# Editing a minibinder against sporulation protein YqfC

The target is sporulation protein YqfC from Eubacteriales, possibly a single domain of it.

Target sequence: MLERKSPFVCSVNGAKEISIENYGSLGDFSDKKIVLNCYKCKMVIEGEGLLIEYFTDVDMKITGHIHSIHF

Starting binder sequence: NSPEEELREAKRVAKRIKRKVKKPSEMKKVIAFANMYAQESKEIALKFAKQVGISEEVVEILLDFAERMGSPEAMEILAKELEKVLKELEQ

Backbone model:
């Protein structure tokens, strides 16, 4: 099933790591800003040294210095 | 290409990549590249590869596979085969 009606789930560890499940798609990304398109919202992660540690069709992990997470 | 041919070729390419990528951390980057290629675009995958420093040789292997198979589904299959390699490296 490609369409998701469940909300995404994110876990944040000490402003250094965020894990996201059930995200929709990856938008723009850089070492300072990562945009995810999710069901009914857009998640914007801002920081420094941001790195996508892994990216699968269901999971993503981002590390670095996380300054803000906007919905 | 049939799904059986895509799987067979994906296994061959995964073995080739296994010989060149020995660290789990580097294999995770390769898997992320393959998934971005399949789910987003070639351009996004290439931007990622430059950002995280995937070797040009490994990127060329992945791009050649994608071109020869001609479908995003083939890259998804390869990504899943590479996940199996990652599990082996983490043993």
């Amino acid at each position: 099933m490609l369409e998701r009606k469940s909300p995404f789930v994110c876990s944040v560890n000490g402003a250094k790591e965020i894990s996201i499940e059930n995200y929709g798609s990856l938008g723009d990304f850089s070492d300072k800003k990562i945009v995810l398109n999710c069901y009914k919202c857009k998640m914007v992660i801002e920081g420094e040294g941001l790195l996508i540690e892994y990216f699968t069709d269901v999971d993503m992990k981002i590390t670095g210095h996380i300054h803000s997470i906007h919905f | 290409n049939s799904p059986e041919e895509e799987l067979r070729e994906a296994k061959r390419v995964a073995k080739r990549i296994k010989r060149k990528v020995k660290k789990p951390s580097e294999m995770k980057k390769v898997i992320a590249f393959a998934n971005m290629y399949a789910q987003e675009s070639k351009e996004i995958a290439l931007k990622f590869a430059k950002q995280v420093g995937i070797s040009e040789e490994v990127v060329e292997i992945l791009l050649d596979f994608a071109e020869r198979m001609g479908s995003p589904e083939a890259m998804e299959i390869l990504a899943k085969e590479l996940e199996k390699v990652l599990k082996e490296l983490e043993q």

All structures and binding effects described here are computed predictions, and none has been measured.

## Helix 3 and the surface around target F29

The first design makes the edit K47Y in binder helix 3, and predicted binding is reduced. Neither the starting binder nor this variant settles into a reliable position on the target, so there are no trustworthy contacts to explain the cost of trading a positive charge for an aromatic ring. The starting binder remains the current lead.

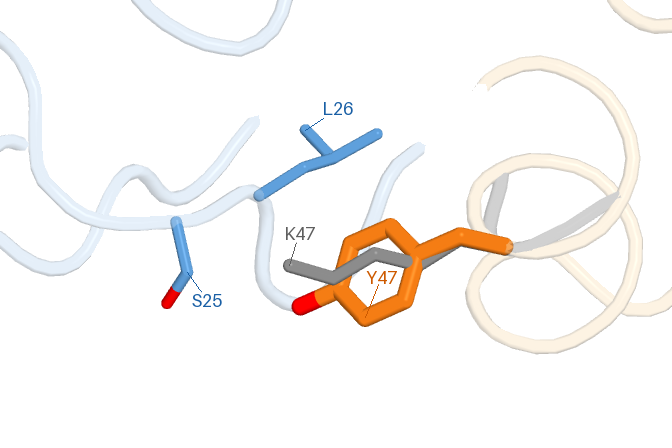
K47Y near target S25 and L26, with the old binder laid onto the new pose, the old side chain in gray, the new one in orange and target residues in blue. Only one of the repeated predictions is pictured each time, with dashes for its possible hydrogen bonds; the text follows the consensus of the predictions, so the two can differ.

One position along, F48Y has a positive predicted effect. The binder now takes a defined pose, with Y48 resting against target F29 and I52 and hydrogen bonding to the I52 backbone. Tyrosine keeps the ring and adds a hydroxyl, which plausibly fixes a hydrophobic contact in place against the target's strand. This design becomes the current lead.

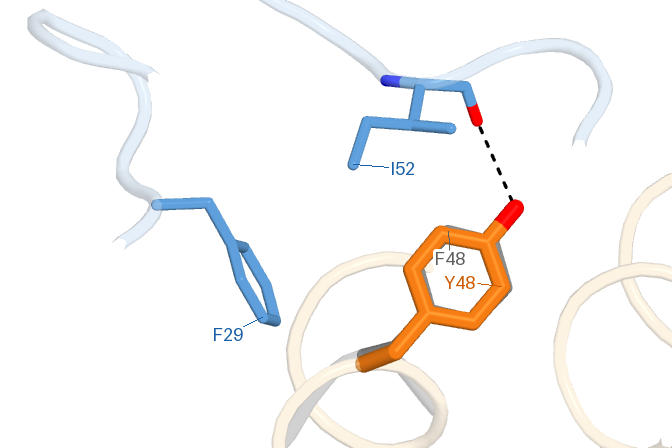
F48Y with target F29 and I52.

## Helices 2 and 3 along the target's strands

With N35Q in helix 2, predicted binding is reduced. In the current lead, N35 hydrogen bonds to the backbone of target F55 and touches F55 and T56; with glutamine, the pose becomes uncertain. The amide is the same but sits one carbon farther out, suggesting that reach matters here. N35 stays.

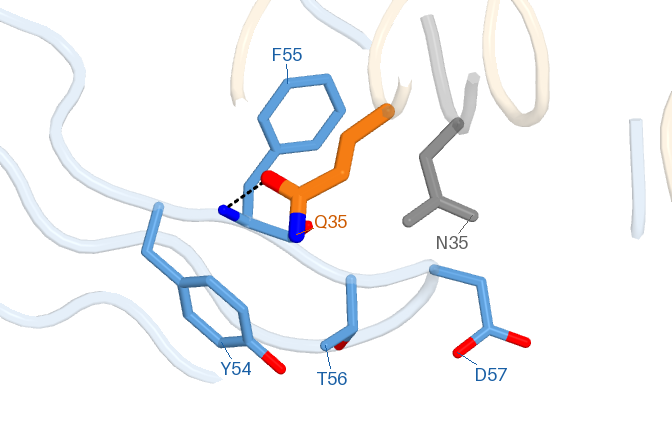
N35Q beside target Y54, F55, T56 and D57.

The edit I44D in helix 3 leaves predicted binding essentially unchanged. I44 only grazes target L26 and F29, while D44 lies against F29. Elsewhere, binder K47 gains a salt bridge to target D28, and binder Q51 loses contact with F29. These shifts may offset one another, and the edit is not kept.

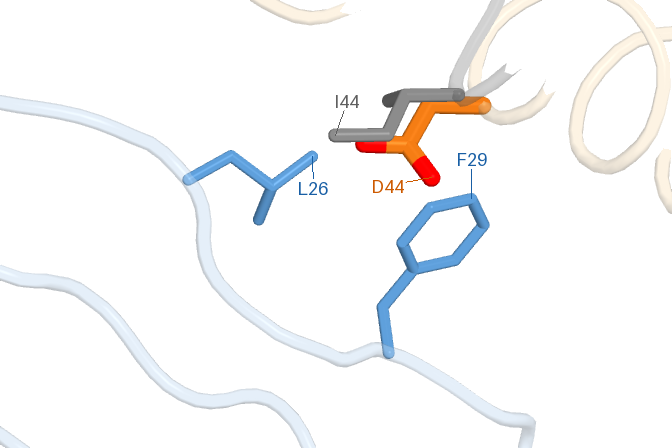
I44D with target L26 and F29.

Predicted binding is improved by Q39Y in helix 2. Both glutamine and tyrosine touch target D57, though the ring offers a broader, more rigid surface. Binder K47 gains its salt bridge to target D28, while D57 loses both a salt bridge with binder K80 and the unfavorable closeness of binder E83. The benefit could come from the ring or from this wider resettling. Y39 joins the current lead.

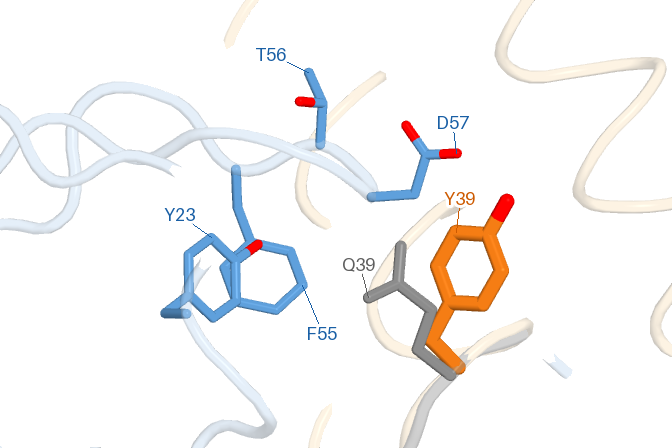
Q39Y among target Y23, F55, T56 and D57.

## Helix 1

K20L makes no appreciable difference to predicted binding. Neither lysine nor leucine holds a lasting contact with the target from this helix 1 position, which probably explains why removing the charge matters so little. The current lead keeps K20.

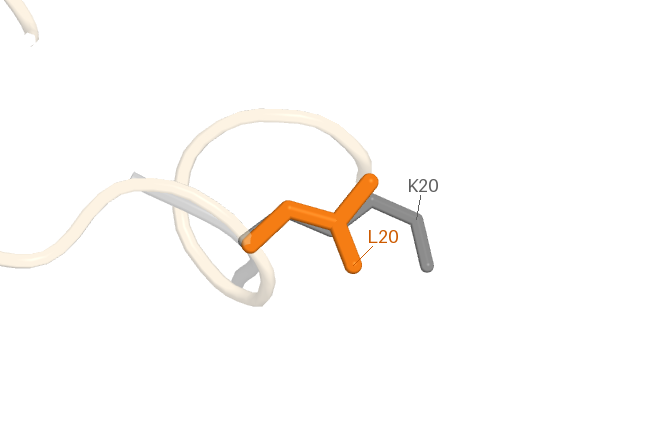
K20L, with no target residue near enough to be drawn.

## The surfaces facing target F55 and F29

The next design combines A32V and M36L in helix 2 with K80E in helix 5, and the predicted effect is positive. A32 touches target F55, and the larger V32 reaches Y54 as well. M36 contacts target L26, I52 and F55, whereas L36 keeps only F55. Position 80 has no persistent target contact before or after.

Around these edits, binder K28 forms a salt bridge with target E53, and binder Y39 extends onto F55 and T56. Binder N35 loses touch with T56, and Y48 no longer lies against target I52. Branched hydrophobic side chains may seat helix 2 more snugly by the target's aromatic rings, but no single edit can be credited. All three are carried forward.

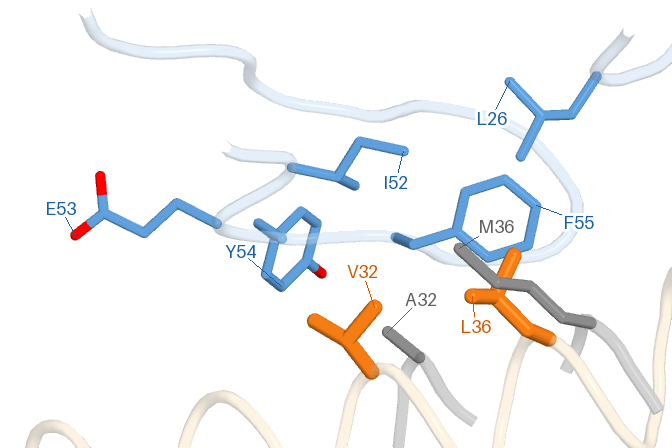
M36L and A32V facing target L26, I52, E53, Y54 and F55.

In binder helix 3, Q51L improves predicted binding. Glutamine and leucine both contact target F29 and S30, so the partners stay the same while the chemistry changes. A nonpolar side chain likely suits the F29 ring better than an amide that prefers water. The current lead takes on L51.

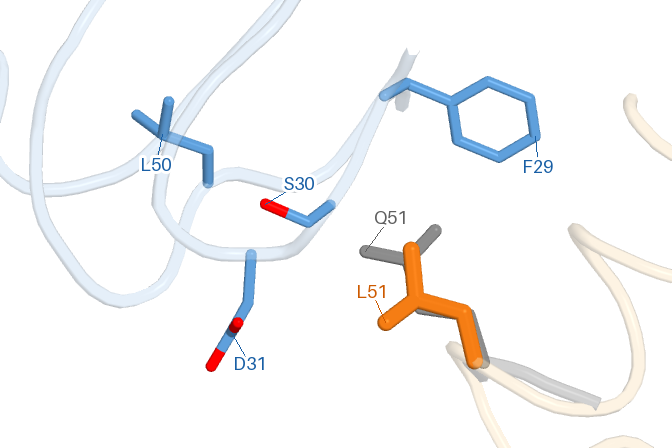
Q51L with target F29, S30, D31 and L50.

## The rim of the interface

Together, E26A in helix 2, V52N in helix 3 and P72I in helix 5 leave predicted binding about where it was. Binder positions 26 and 72 have no stable target contact in either form. Binder V52 rests against target L51, which N52 only brushes, while binder Y48 regains side-chain contact with target I52. The small loss and gain may balance, and none of the edits is adopted.

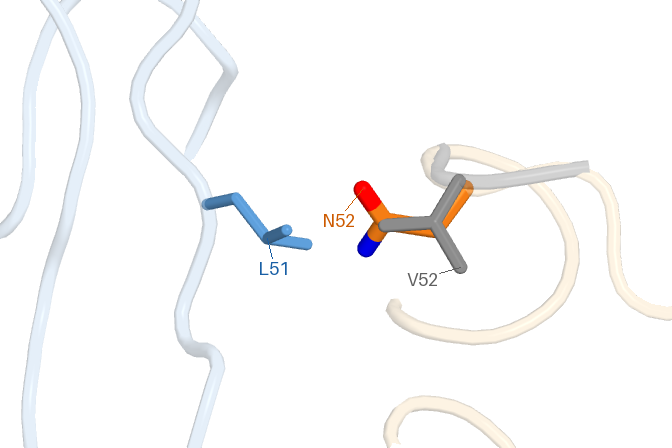
V52N next to target L51.

## Helix 2 and the target stretch from Y54 to D57

V32F has a strongly negative predicted effect. V32 fits against target Y54 and F55, but with phenylalanine the binder has no dependable pose. Since both alanine and valine allow a defined complex, the likely problem is a ring too large for the space. V32 is retained.

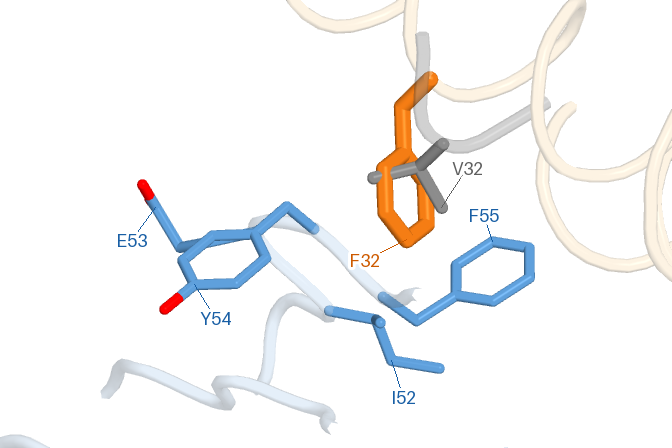
V32F beside target I52, E53, Y54 and F55.

Predicted binding is reduced when N35G removes the side chain at binder position 35. The hydrogen bond to the backbone of target F55 disappears, and glycine scarcely reaches that residue. A new contact between binder E40 and target S25 does not make up for it. Glycine can also loosen a helix, but together with N35Q this result points to a need for a well-placed short amide. The edit is dropped.

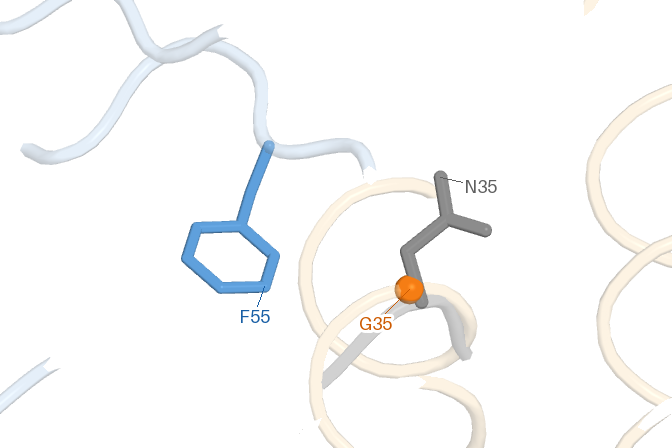
N35G with target F55.

A design carrying N35F and Y39Q in helix 2 and E83S in helix 5 shows greatly reduced predicted binding. F35 still touches target F55 but loses the backbone hydrogen bond. Q39 keeps F55 and D57 but gives up T56, S83 lacks the faint contact of E83 with target Y54, and binder E40 comes away from F55. Earlier designs make both helix 2 edits suspect, although their shares cannot be separated. The current lead stands.

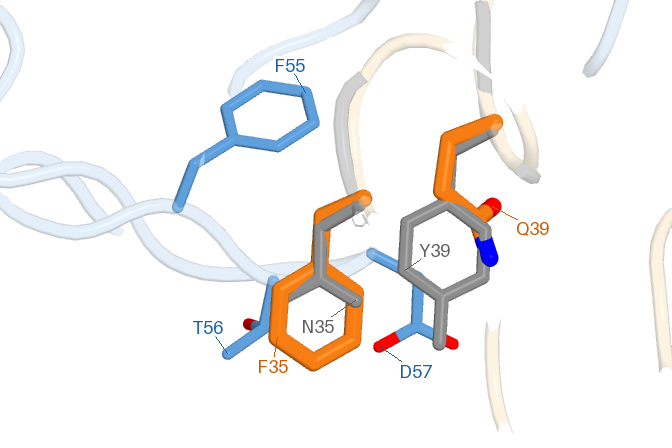
Y39Q and N35F with target F55, T56 and D57.

## Side chains near target L26, D28 and D57

For L36Q and Y39R in helix 2, combined with K47R in helix 3, the predicted effect is strongly negative. In the current lead, L36 and Y39 cover target F55, Y39 also reaches T56 and D57, and K47 pairs with target D28 while touching F29. The variant cannot be placed with confidence. Putting polar side chains over F55 is a plausible cause, but any of the edits could contribute, and all are discarded.

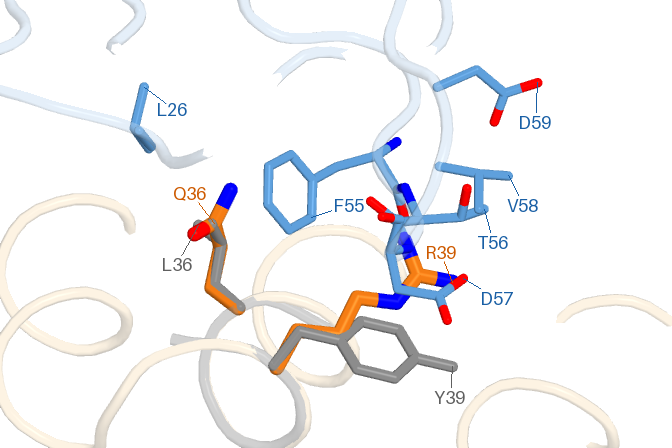
Y39R and L36Q near target L26, F55, T56, D57, V58 and D59, with the variant laid onto the earlier design's pose.

E40Y, in helix 2, reduces predicted binding. E40 hydrogen bonds to the backbone of target L26 and touches F55; Y40 does both and adds contact with L26. The contacts do not explain the loss, so E40 stays for reasons that remain unclear.

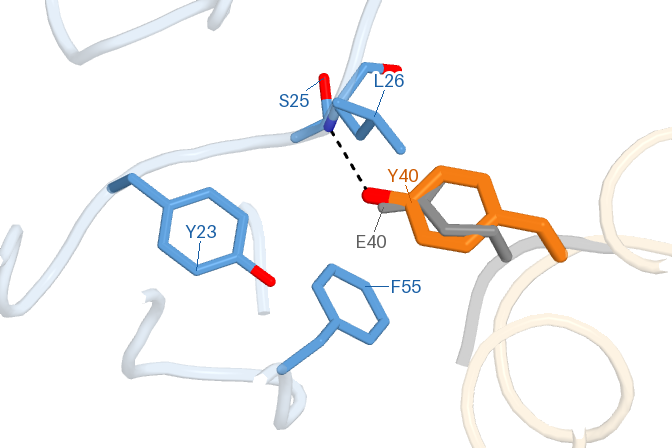
E40Y among target Y23, S25, L26 and F55.

Three helix 2 edits, K29R, Y39K and E40L, together reduce predicted binding sharply. Binder K29 has only a glancing contact with target L51, whereas Y39 spans target F55 to D57 and E40 bonds to the L26 backbone. After the edits, no reliable pose emerges. Leucine's side chain cannot hydrogen bond, and lysine lacks tyrosine's flat surface, so either loss could matter. None of the three is kept.

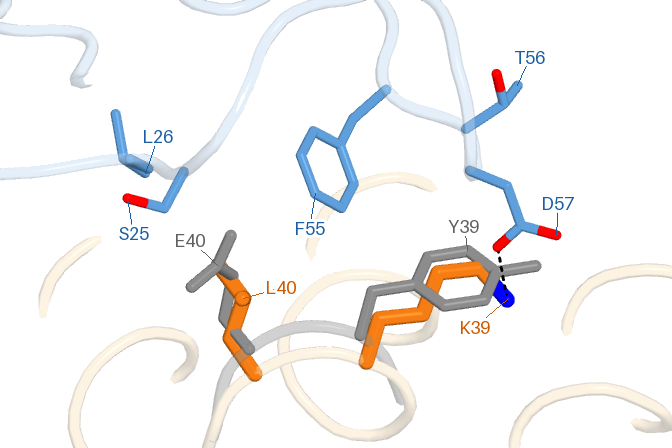
Y39K and E40L with target S25, L26, F55, T56 and D57.

## Helix 3 beside target L51

Made alone, the binder edit V52N leaves predicted binding effectively unchanged. Asparagine contacts target L51 as valine does, and binder Y48 again picks up contact with target I52. This position appears to tolerate a small polar side chain, and the current lead keeps valine.

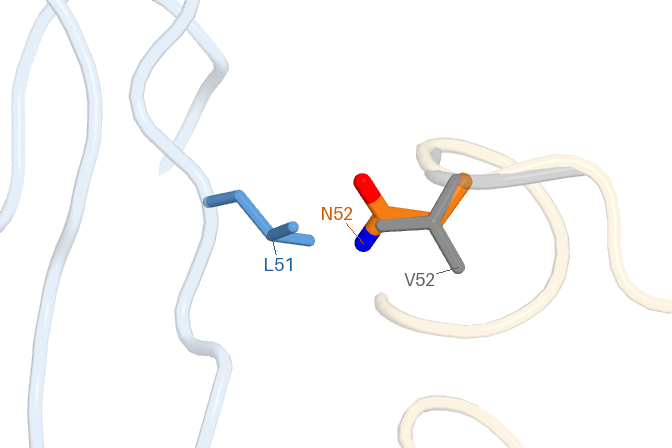
V52N against target L51.

## What YqfC wants from a binder

The best design overall is the one produced by Q51L, carrying A32V, M36L, Q39Y, F48Y, Q51L and K80E. Its predicted binding is greatly improved over the start, and its interface is modelled with confidence.

Final binder sequence: NSPEEELREAKRVAKRIKRKVKKPSEMKKVIVFANLYAYESKEIALKYAKLVGISEEVVEILLDFAERMGSPEAMEILAEELEKVLKELEQ

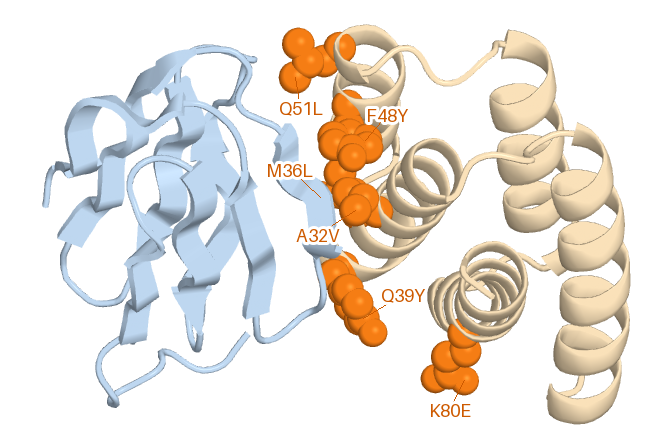
The whole final complex, with the target in pale blue, the binder in pale orange and side chains that differ from the start as orange spheres.

The predictions favor a binder that covers two aromatic residues of the target, F55 with helix 2 and F29 with helix 3. Around F55, they favor a compact hydrophobic residue at binder position 32, leucine at 36 and tyrosine at 39, though V32 and L36 were only introduced as part of a group. Around F29, they favor tyrosine at binder position 48 and leucine at 51.

Polar contacts appear to align these patches. Binder N35, E40 and Y48 hydrogen bond to the backbones of target F55, L26 and I52, respectively. Binder K28 and K47 form salt bridges with target E53 and D28, although neither bridge's value is isolated. Binder positions 20, 44 and 52 tolerate the changes tried.

The predictions argue against a bulky ring at binder position 32, lengthening or removing the N35 side chain, and tyrosine at 40. Designs that replace Y39 with a flexible polar or positive residue also fare much worse, though always alongside other edits. Overall, the modelled interface favors close-fitting hydrophobic surfaces with well-placed backbone hydrogen bonds over simply adding bulk.